Q: The target is chorismate mutase from Emcibacter: MESLVLSIEDQRVCVRAAKGCETMTELRREIDKLDQFIVEVLKFRLSFMERAAVLKETRNKVRDEDRIEAVVDNIKAKAVAVGLNVEFAETVYRHLIEQSIEHEYGVFDAIEKG

The starting minibinder is: QSYSLIARLIFKFMKYLRSMIRALEDSGDDSDNNKAMLEIAQDGFDGMVRLAKSQLSPKEFDDFMKDFNAQ

Predicted structure:
Amino acid sequence: MESLVLSIEDQRVCVRAAKGCETMTELRREIDKLDQFIVEVLKFRLSFMERAAVLKETRNKVRDEDRIEAVVDNIKAKAVAVGLNVEFAETVYRHLIEQSIEHEYGVFDAIEKG
Amino acid sequence: QSYSLIARLIFKFMKYLRSMIRALEDSGDDSDNNKAMLEIAQDGFDGMVRLAKSQLSPKEFDDFMKDFNAQ
Repeated sequence: MESLVLSIEDQRVCVRAAKGCETMTELRREIDKLDQFIVEVLKFRLSFMERAAVLKETRNKVRDEDRIEAVVDNIKAKAVAVGLNVEFAETVYRHLIEQSIEHEYGVFDAIEKG
Repeated sequence: QSYSLIARLIFKFMKYLRSMIRALEDSGDDSDNNKAMLEIAQDGFDGMVRLAKSQLSPKEFDDFMKDFNAQ
């Protein structure tokens, strides 16, 4: 499997991009590009929730509290590792998880189980 | 090959998705589940290609795809 870990050259490109933004217009343009990439990744991630809805036997299996807390713990550990504020990471990811679960319920309810 | 940050991120995600597609194809698994996962991976890949095309000039996109396909 190919790794998504940034290389040394990727890191140098990030530094050059940040130093190259001399105006708020340039900075906003770069943020917009990154946001478009994030949206595509979120769409891809959400497709797994749609698949999970197909695989689950009963509606009450859509929400798994132990799994939610495990995911949050992993995200907090990653935030520490990369220097992201932990409270920020947890807050954002708990909202992402809740929206993902709502989507999965919607897909589950639309599927005839039989 | 001095690609922007976003181009490098798209490239790496496309490599990840191609590896997933390859693994699913090479599994020999013809189940409905494997076919569904293959469709998900292909759609993600196509989305990344469209994103690269939208953010790069035509020349940059051609070079980008040549570099990717040379893997």

A: All structures and binding changes here are computed, not measured, and reflect how a structure prediction model judges each variant's interface.

Q: What do M37F and I40L do in the binder's second helix?

A: The starting design, our initial reference, has no reliable pose on the target, so neither old residue has known contacts. Predicted binding stays about the same. An aromatic ring and a reshaped aliphatic side chain leave the pose unresolved, and neither edit is kept.

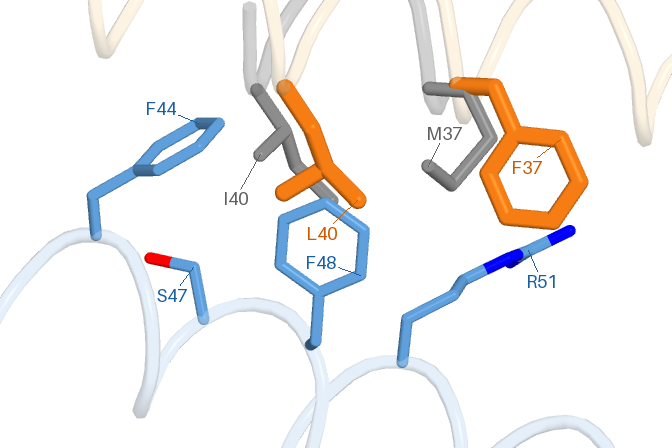
M37F and I40L with target Phe44, Ser47, Phe48 and Arg51, showing old side chains in gray, new ones in orange and target residues in blue. In every panel, a dashed line is a polar contact in that particular model; the text goes by what most predictions agree on, which may be fewer bonds.

Q: What about A41G and Q55L, in the same helix?

A: The modelled interaction hardly moves. Glycine adds flexibility and leucine replaces a polar amide, but the binder still has no settled position.

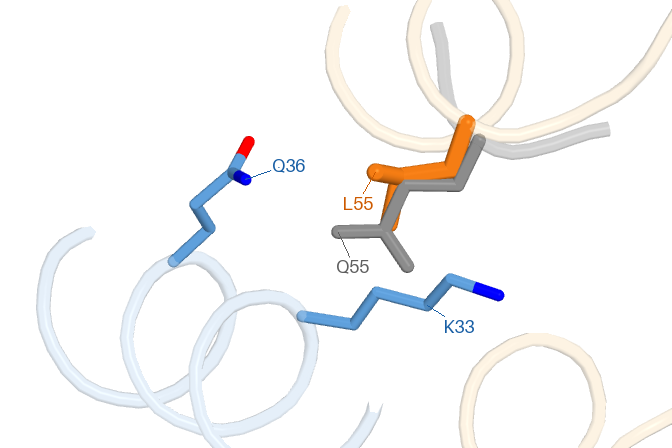
Q55L with target Lys33 and Gln36.

Q: And L9I with L17V, in the first helix?

A: Predicted binding is essentially unchanged. Both edits keep hydrophobic character while branching the side chain nearer the backbone, and no dependable contacts emerge.

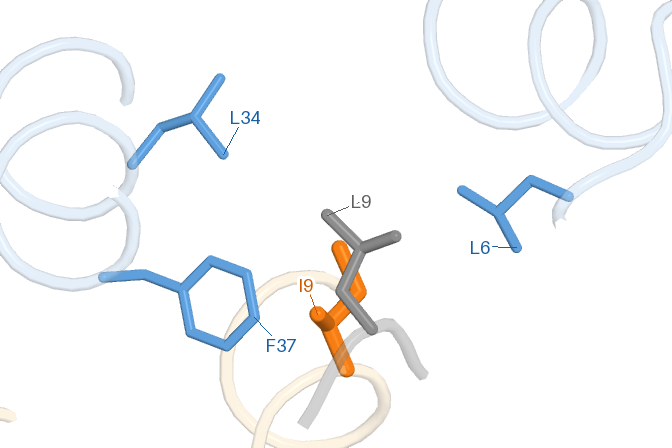
L9I with target Leu6, Leu34 and Phe37.

Q: K15E reverses a charge in the first helix. What follows?

A: The modelled interaction stays level. Without a trustworthy pose, this says little about which charge suits the position.

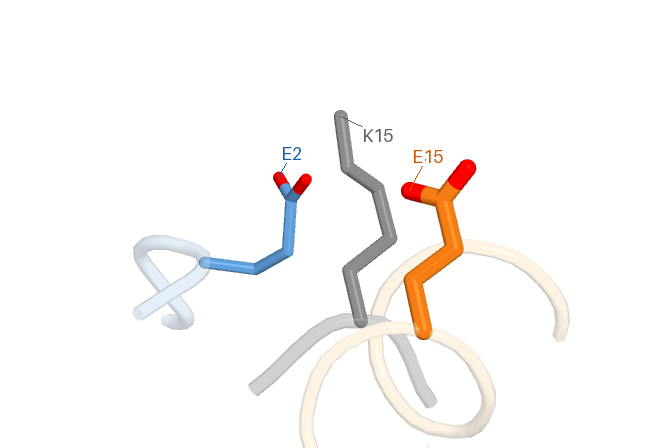
K15E with target Glu2.

Q: How does a candidate with I10N in the first helix and M48Y in the second fare?

A: About as well as the reference in the predictions. Both new side chains can form hydrogen bonds, but neither has an identifiable partner.

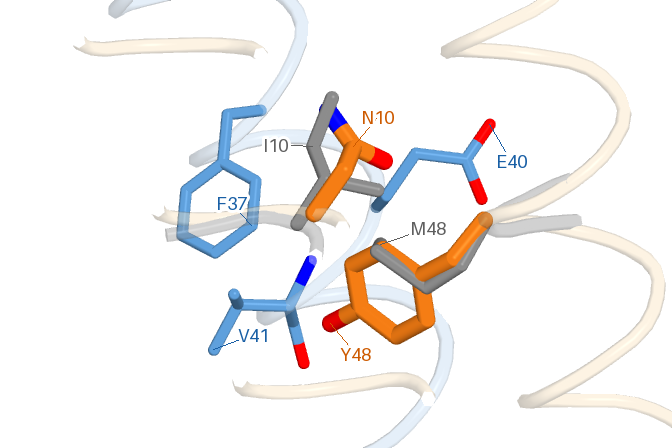
I10N and M48Y with target Phe37, Glu40 and Val41.

Q: What happens with L9E and L51M, again one in each helix?

A: This pair is predicted to weaken binding and is dropped. The pose remains uncertain, so contacts cannot explain the loss. Putting a charge in place of hydrophobic Leu9 may be costly, but its effect cannot be separated from that of L51M.

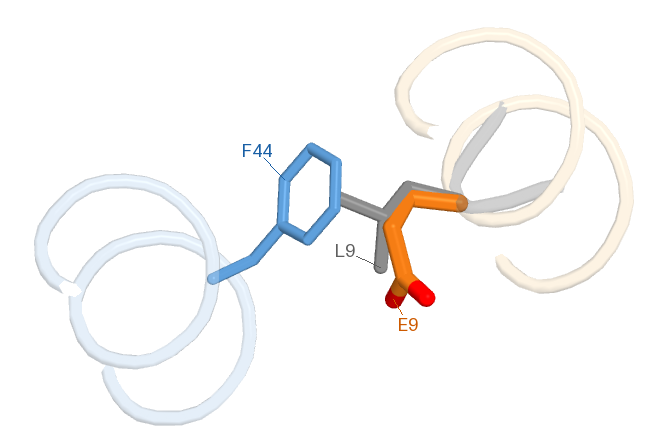
L9E with target Phe44, with the old binder laid onto the new pose.

Q: What does Y3F do in the loop at the binder's start?

A: Removing the hydroxyl makes no appreciable difference to predicted binding, and the placement stays ambiguous.

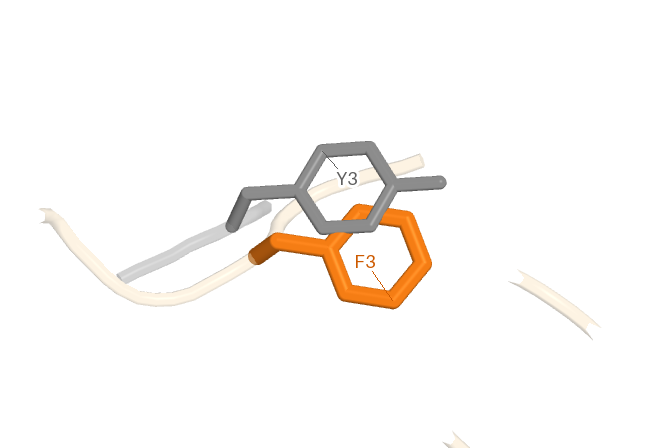
Y3F, with no target residue close enough to be drawn.

Q: And L17F, in the first helix?

A: The modelled interaction is much as before. The larger, aromatic side chain finds no reliable partner.

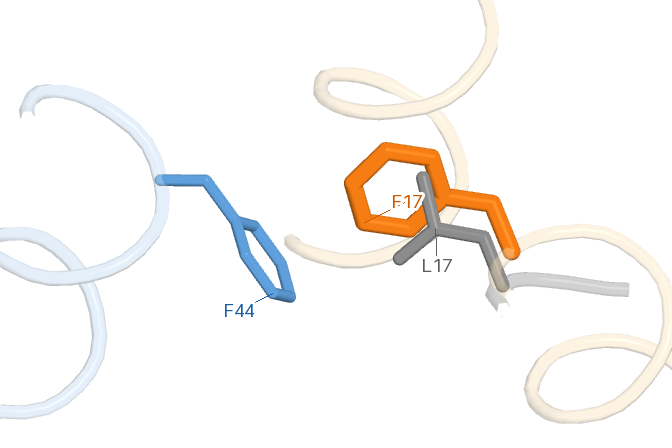
L17F with target Phe44.

Q: What about S4T, in the opening loop?

A: Predicted binding holds steady. Threonine keeps the hydroxyl and adds a methyl group, without settling the pose.

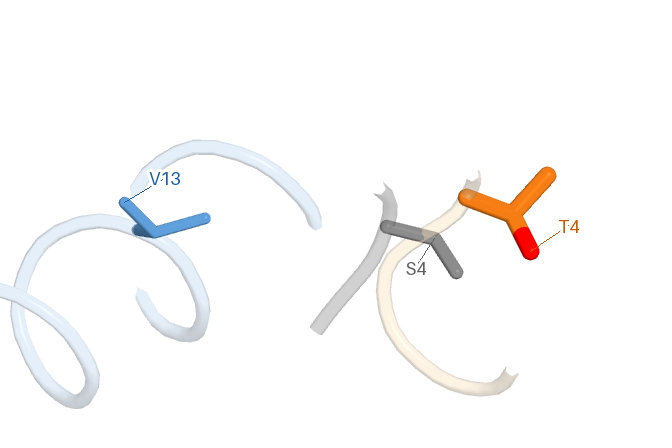
S4T with target Val13.

Q: K12F and Y16K trade the places of a charge and a ring along the first helix. What is the result?

A: The modelled interaction is neither clearly stronger nor weaker, and no contacts can be assigned.

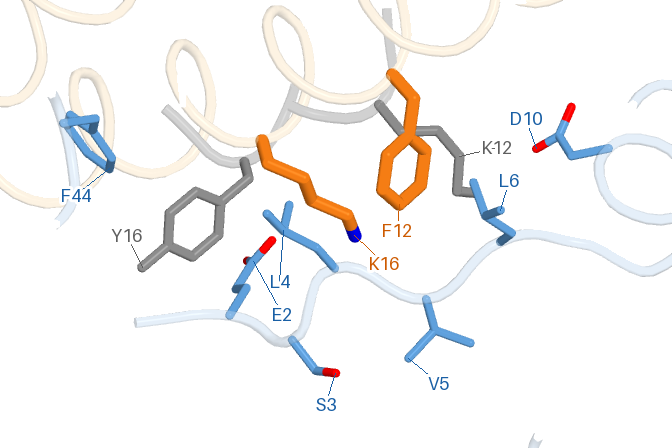
K12F and Y16K with target Glu2 through Leu6, Asp10 and Phe44.

Q: How about I10V and L51V?

A: Trimming a hydrophobic side chain in each of the first two helices leaves predicted binding about even and the pose undetermined.

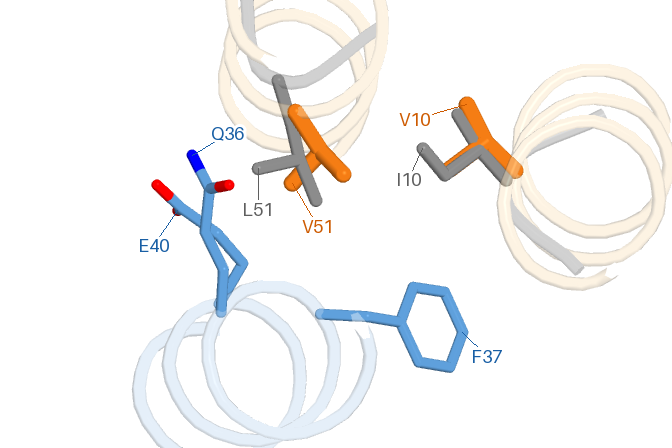
I10V and L51V with target Gln36, Phe37 and Glu40.

Q: What does R8Y do in the first helix?

A: Exchanging the positive charge for an aromatic ring has little effect on the modelled interaction, and no convincing pose appears.

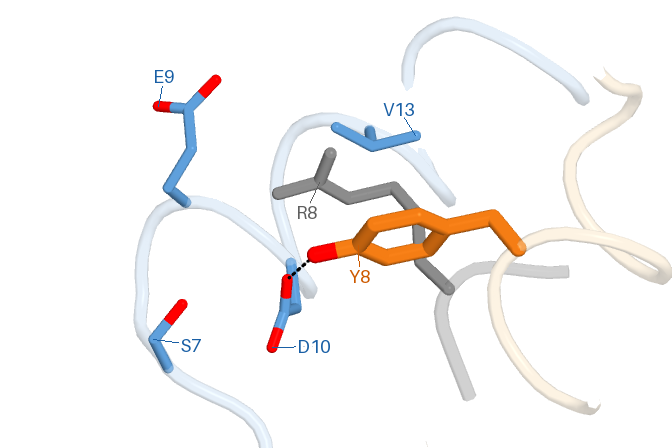
R8Y with target Ser7, Glu9, Asp10 and Val13.

Q: And I40V with L51K, in the second helix?

A: Predicted binding is about the same, with no firm contacts for the smaller valine or the charged lysine. The starting design remains the reference.

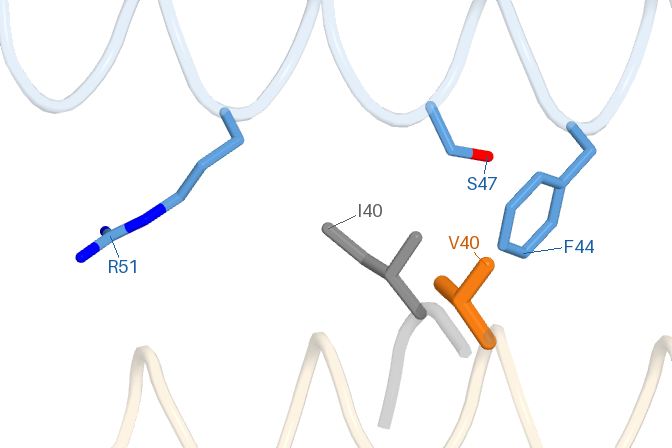
I40V with target Phe44, Ser47 and Arg51.

Q: What comes of L5Y in the first helix and G47N in the second?

A: Neither old residue has assignable contacts. With these edits the modelled interaction gets much stronger, and the candidate becomes the reference.

The binder now takes a defined pose. Its Tyr5 rests against target Val13, Cys14 and Ala17 and hydrogen bonds to both the side chain and backbone of target Glu30. Binder Asn47 only grazes target Glu40 and Lys43. Tyrosine plausibly anchors the pose, since its ring covers a nonpolar patch while its hydroxyl offers a polar link that leucine cannot. The edits come together, though, so Asn47 may also contribute.

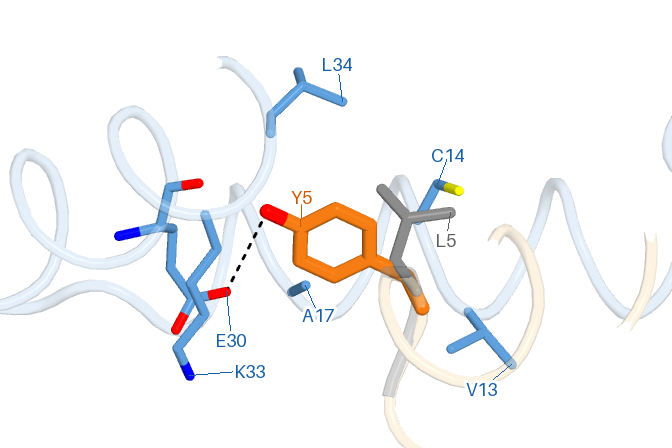
L5Y with target Val13, Cys14, Ala17, Glu30, Lys33 and Leu34.

Q: In this reference, binder Ile10 lies against target Phe37, and binder Leu17 against target Phe44. What do I10F and L17A do?

A: They are predicted to strengthen binding, and both carry forward into a new reference.

Binder Phe10 keeps the contact with target Phe37, now between aromatic rings, while Ala17 has no persistent contact. Elsewhere, binder Phe13 gains target Val41, and binder Met20 and Ile40 gain target Phe48, although binder Ile6 loses target Phe37. More bulk at one position and less at the other may let the helices sit better on this hydrophobic face. Neither edit can be credited alone.

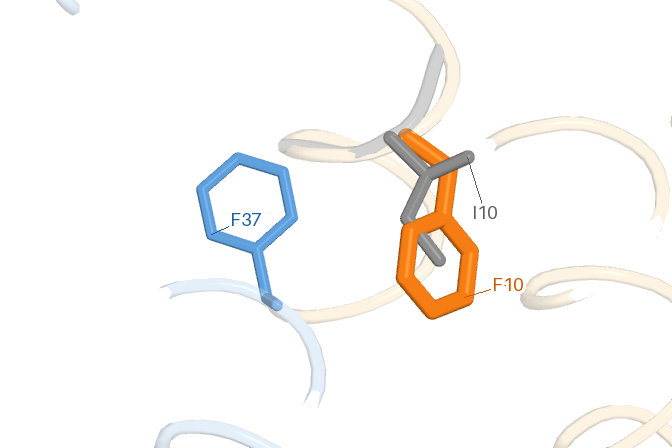
I10F with target Phe37.

Q: Binder Tyr5 touches target Val13, Cys14, Ala17 and Glu30, hydrogen bonding to the last, while Lys59 in the binder's third helix has no regular partner. What about Y5L with K59E?

A: The modelled interaction gets far weaker, so the reference stands.

Binder Leu5 reaches only target Cys14, and the hydrogen bonds to Glu30 vanish. Binder Lys12 also loses its packing on target Leu4 and Val5 and its hydrogen bond to the Val5 backbone, while binder Ile40 picks up target Arg51. Glu59 stays off the interface. Losing the tyrosine is the likelier cause, which fits the earlier gain with L5Y, but an effect of the charge reversal cannot be excluded.

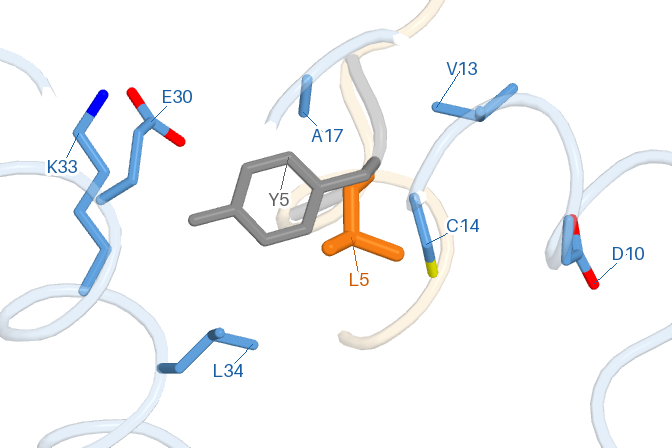
Y5L with target Asp10, Val13, Cys14, Ala17, Glu30, Lys33 and Leu34.

Q: Leu24, in the binder's first helix, makes no consistent contact with the target. What does L24A do?

A: It is predicted to strengthen binding and is kept. Ala24 has no consistent contact either, and binder Ser19 loses a hydrogen bond to the backbone of target Glu2, so the contacts do not explain the gain. Alanine may subtly alter how the binder's own helices fit together.

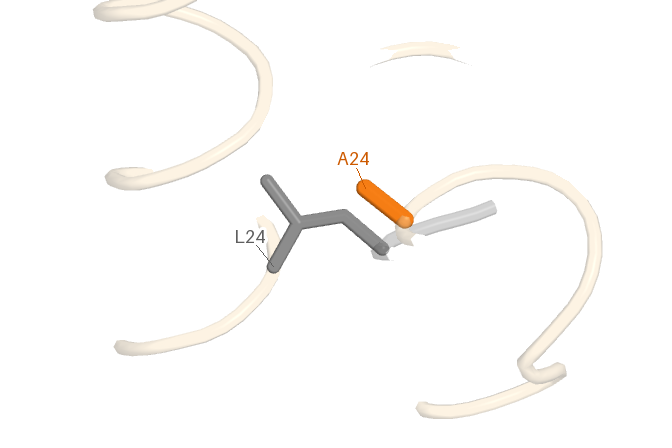
L24A, with no target residue close enough to be drawn.

Q: Which design comes out best overall?

A: The one carrying L5Y, I10F, L17A, L24A and G47N. It has a confidently modelled interface and is predicted to bind far more strongly than the start.

Its sequence is: QSYSYIARLFFKFMKYARSMIRAAEDSGDDSDNNKAMLEIAQDGFDNMVRLAKSQLSPKEFDDFMKDFNAQ

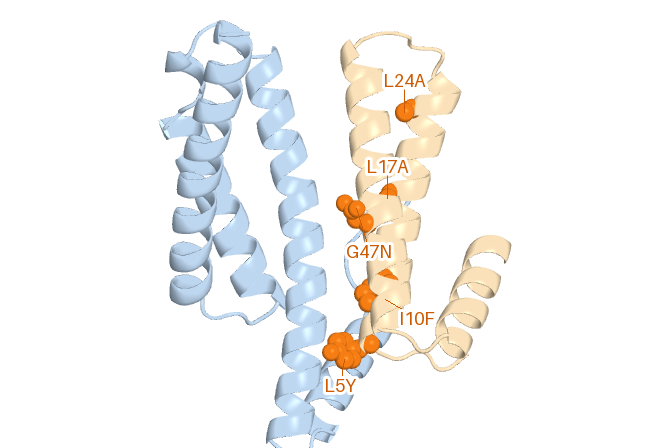
The whole final complex, with the target pale blue, the binder pale orange and side chains that differ from the start as orange spheres.

Q: What does this target want from a binder?

A: The predictions favor tyrosine at binder position 5, with a ring for the target's Val13, Cys14 and Ala17 patch and a hydroxyl for Glu30.

They also favor broad hydrophobic cover of the target's exposed phenylalanines. Binder Leu9, Phe10, Phe13, Met48 and Leu51 gather around target Phe37, while binder Phe13, Met20, Met37 and Ile40 share target Phe44 and Phe48. Small alanines suit binder positions 17 and 24, though Ala17 appears only alongside Phe10.

Around this core, the modelled interface uses complementary charges: binder Arg8 with target Asp10, binder Lys15 with target Glu2, and binder Asp43 with target Lys43. Binder Lys12 hydrogen bonds to the target's Val5 backbone, binder Asn33 to target Arg51, and binder Gln55 to target Gln36 and the Lys33 backbone. These roles come from the final structure. Edits that change little before a pose exists do not show that a position is dispensable.

The predictions argue against returning position 5 to leucine, and more tentatively against a charge at position 9 beside target Phe37, although each of those losses involves a second edit.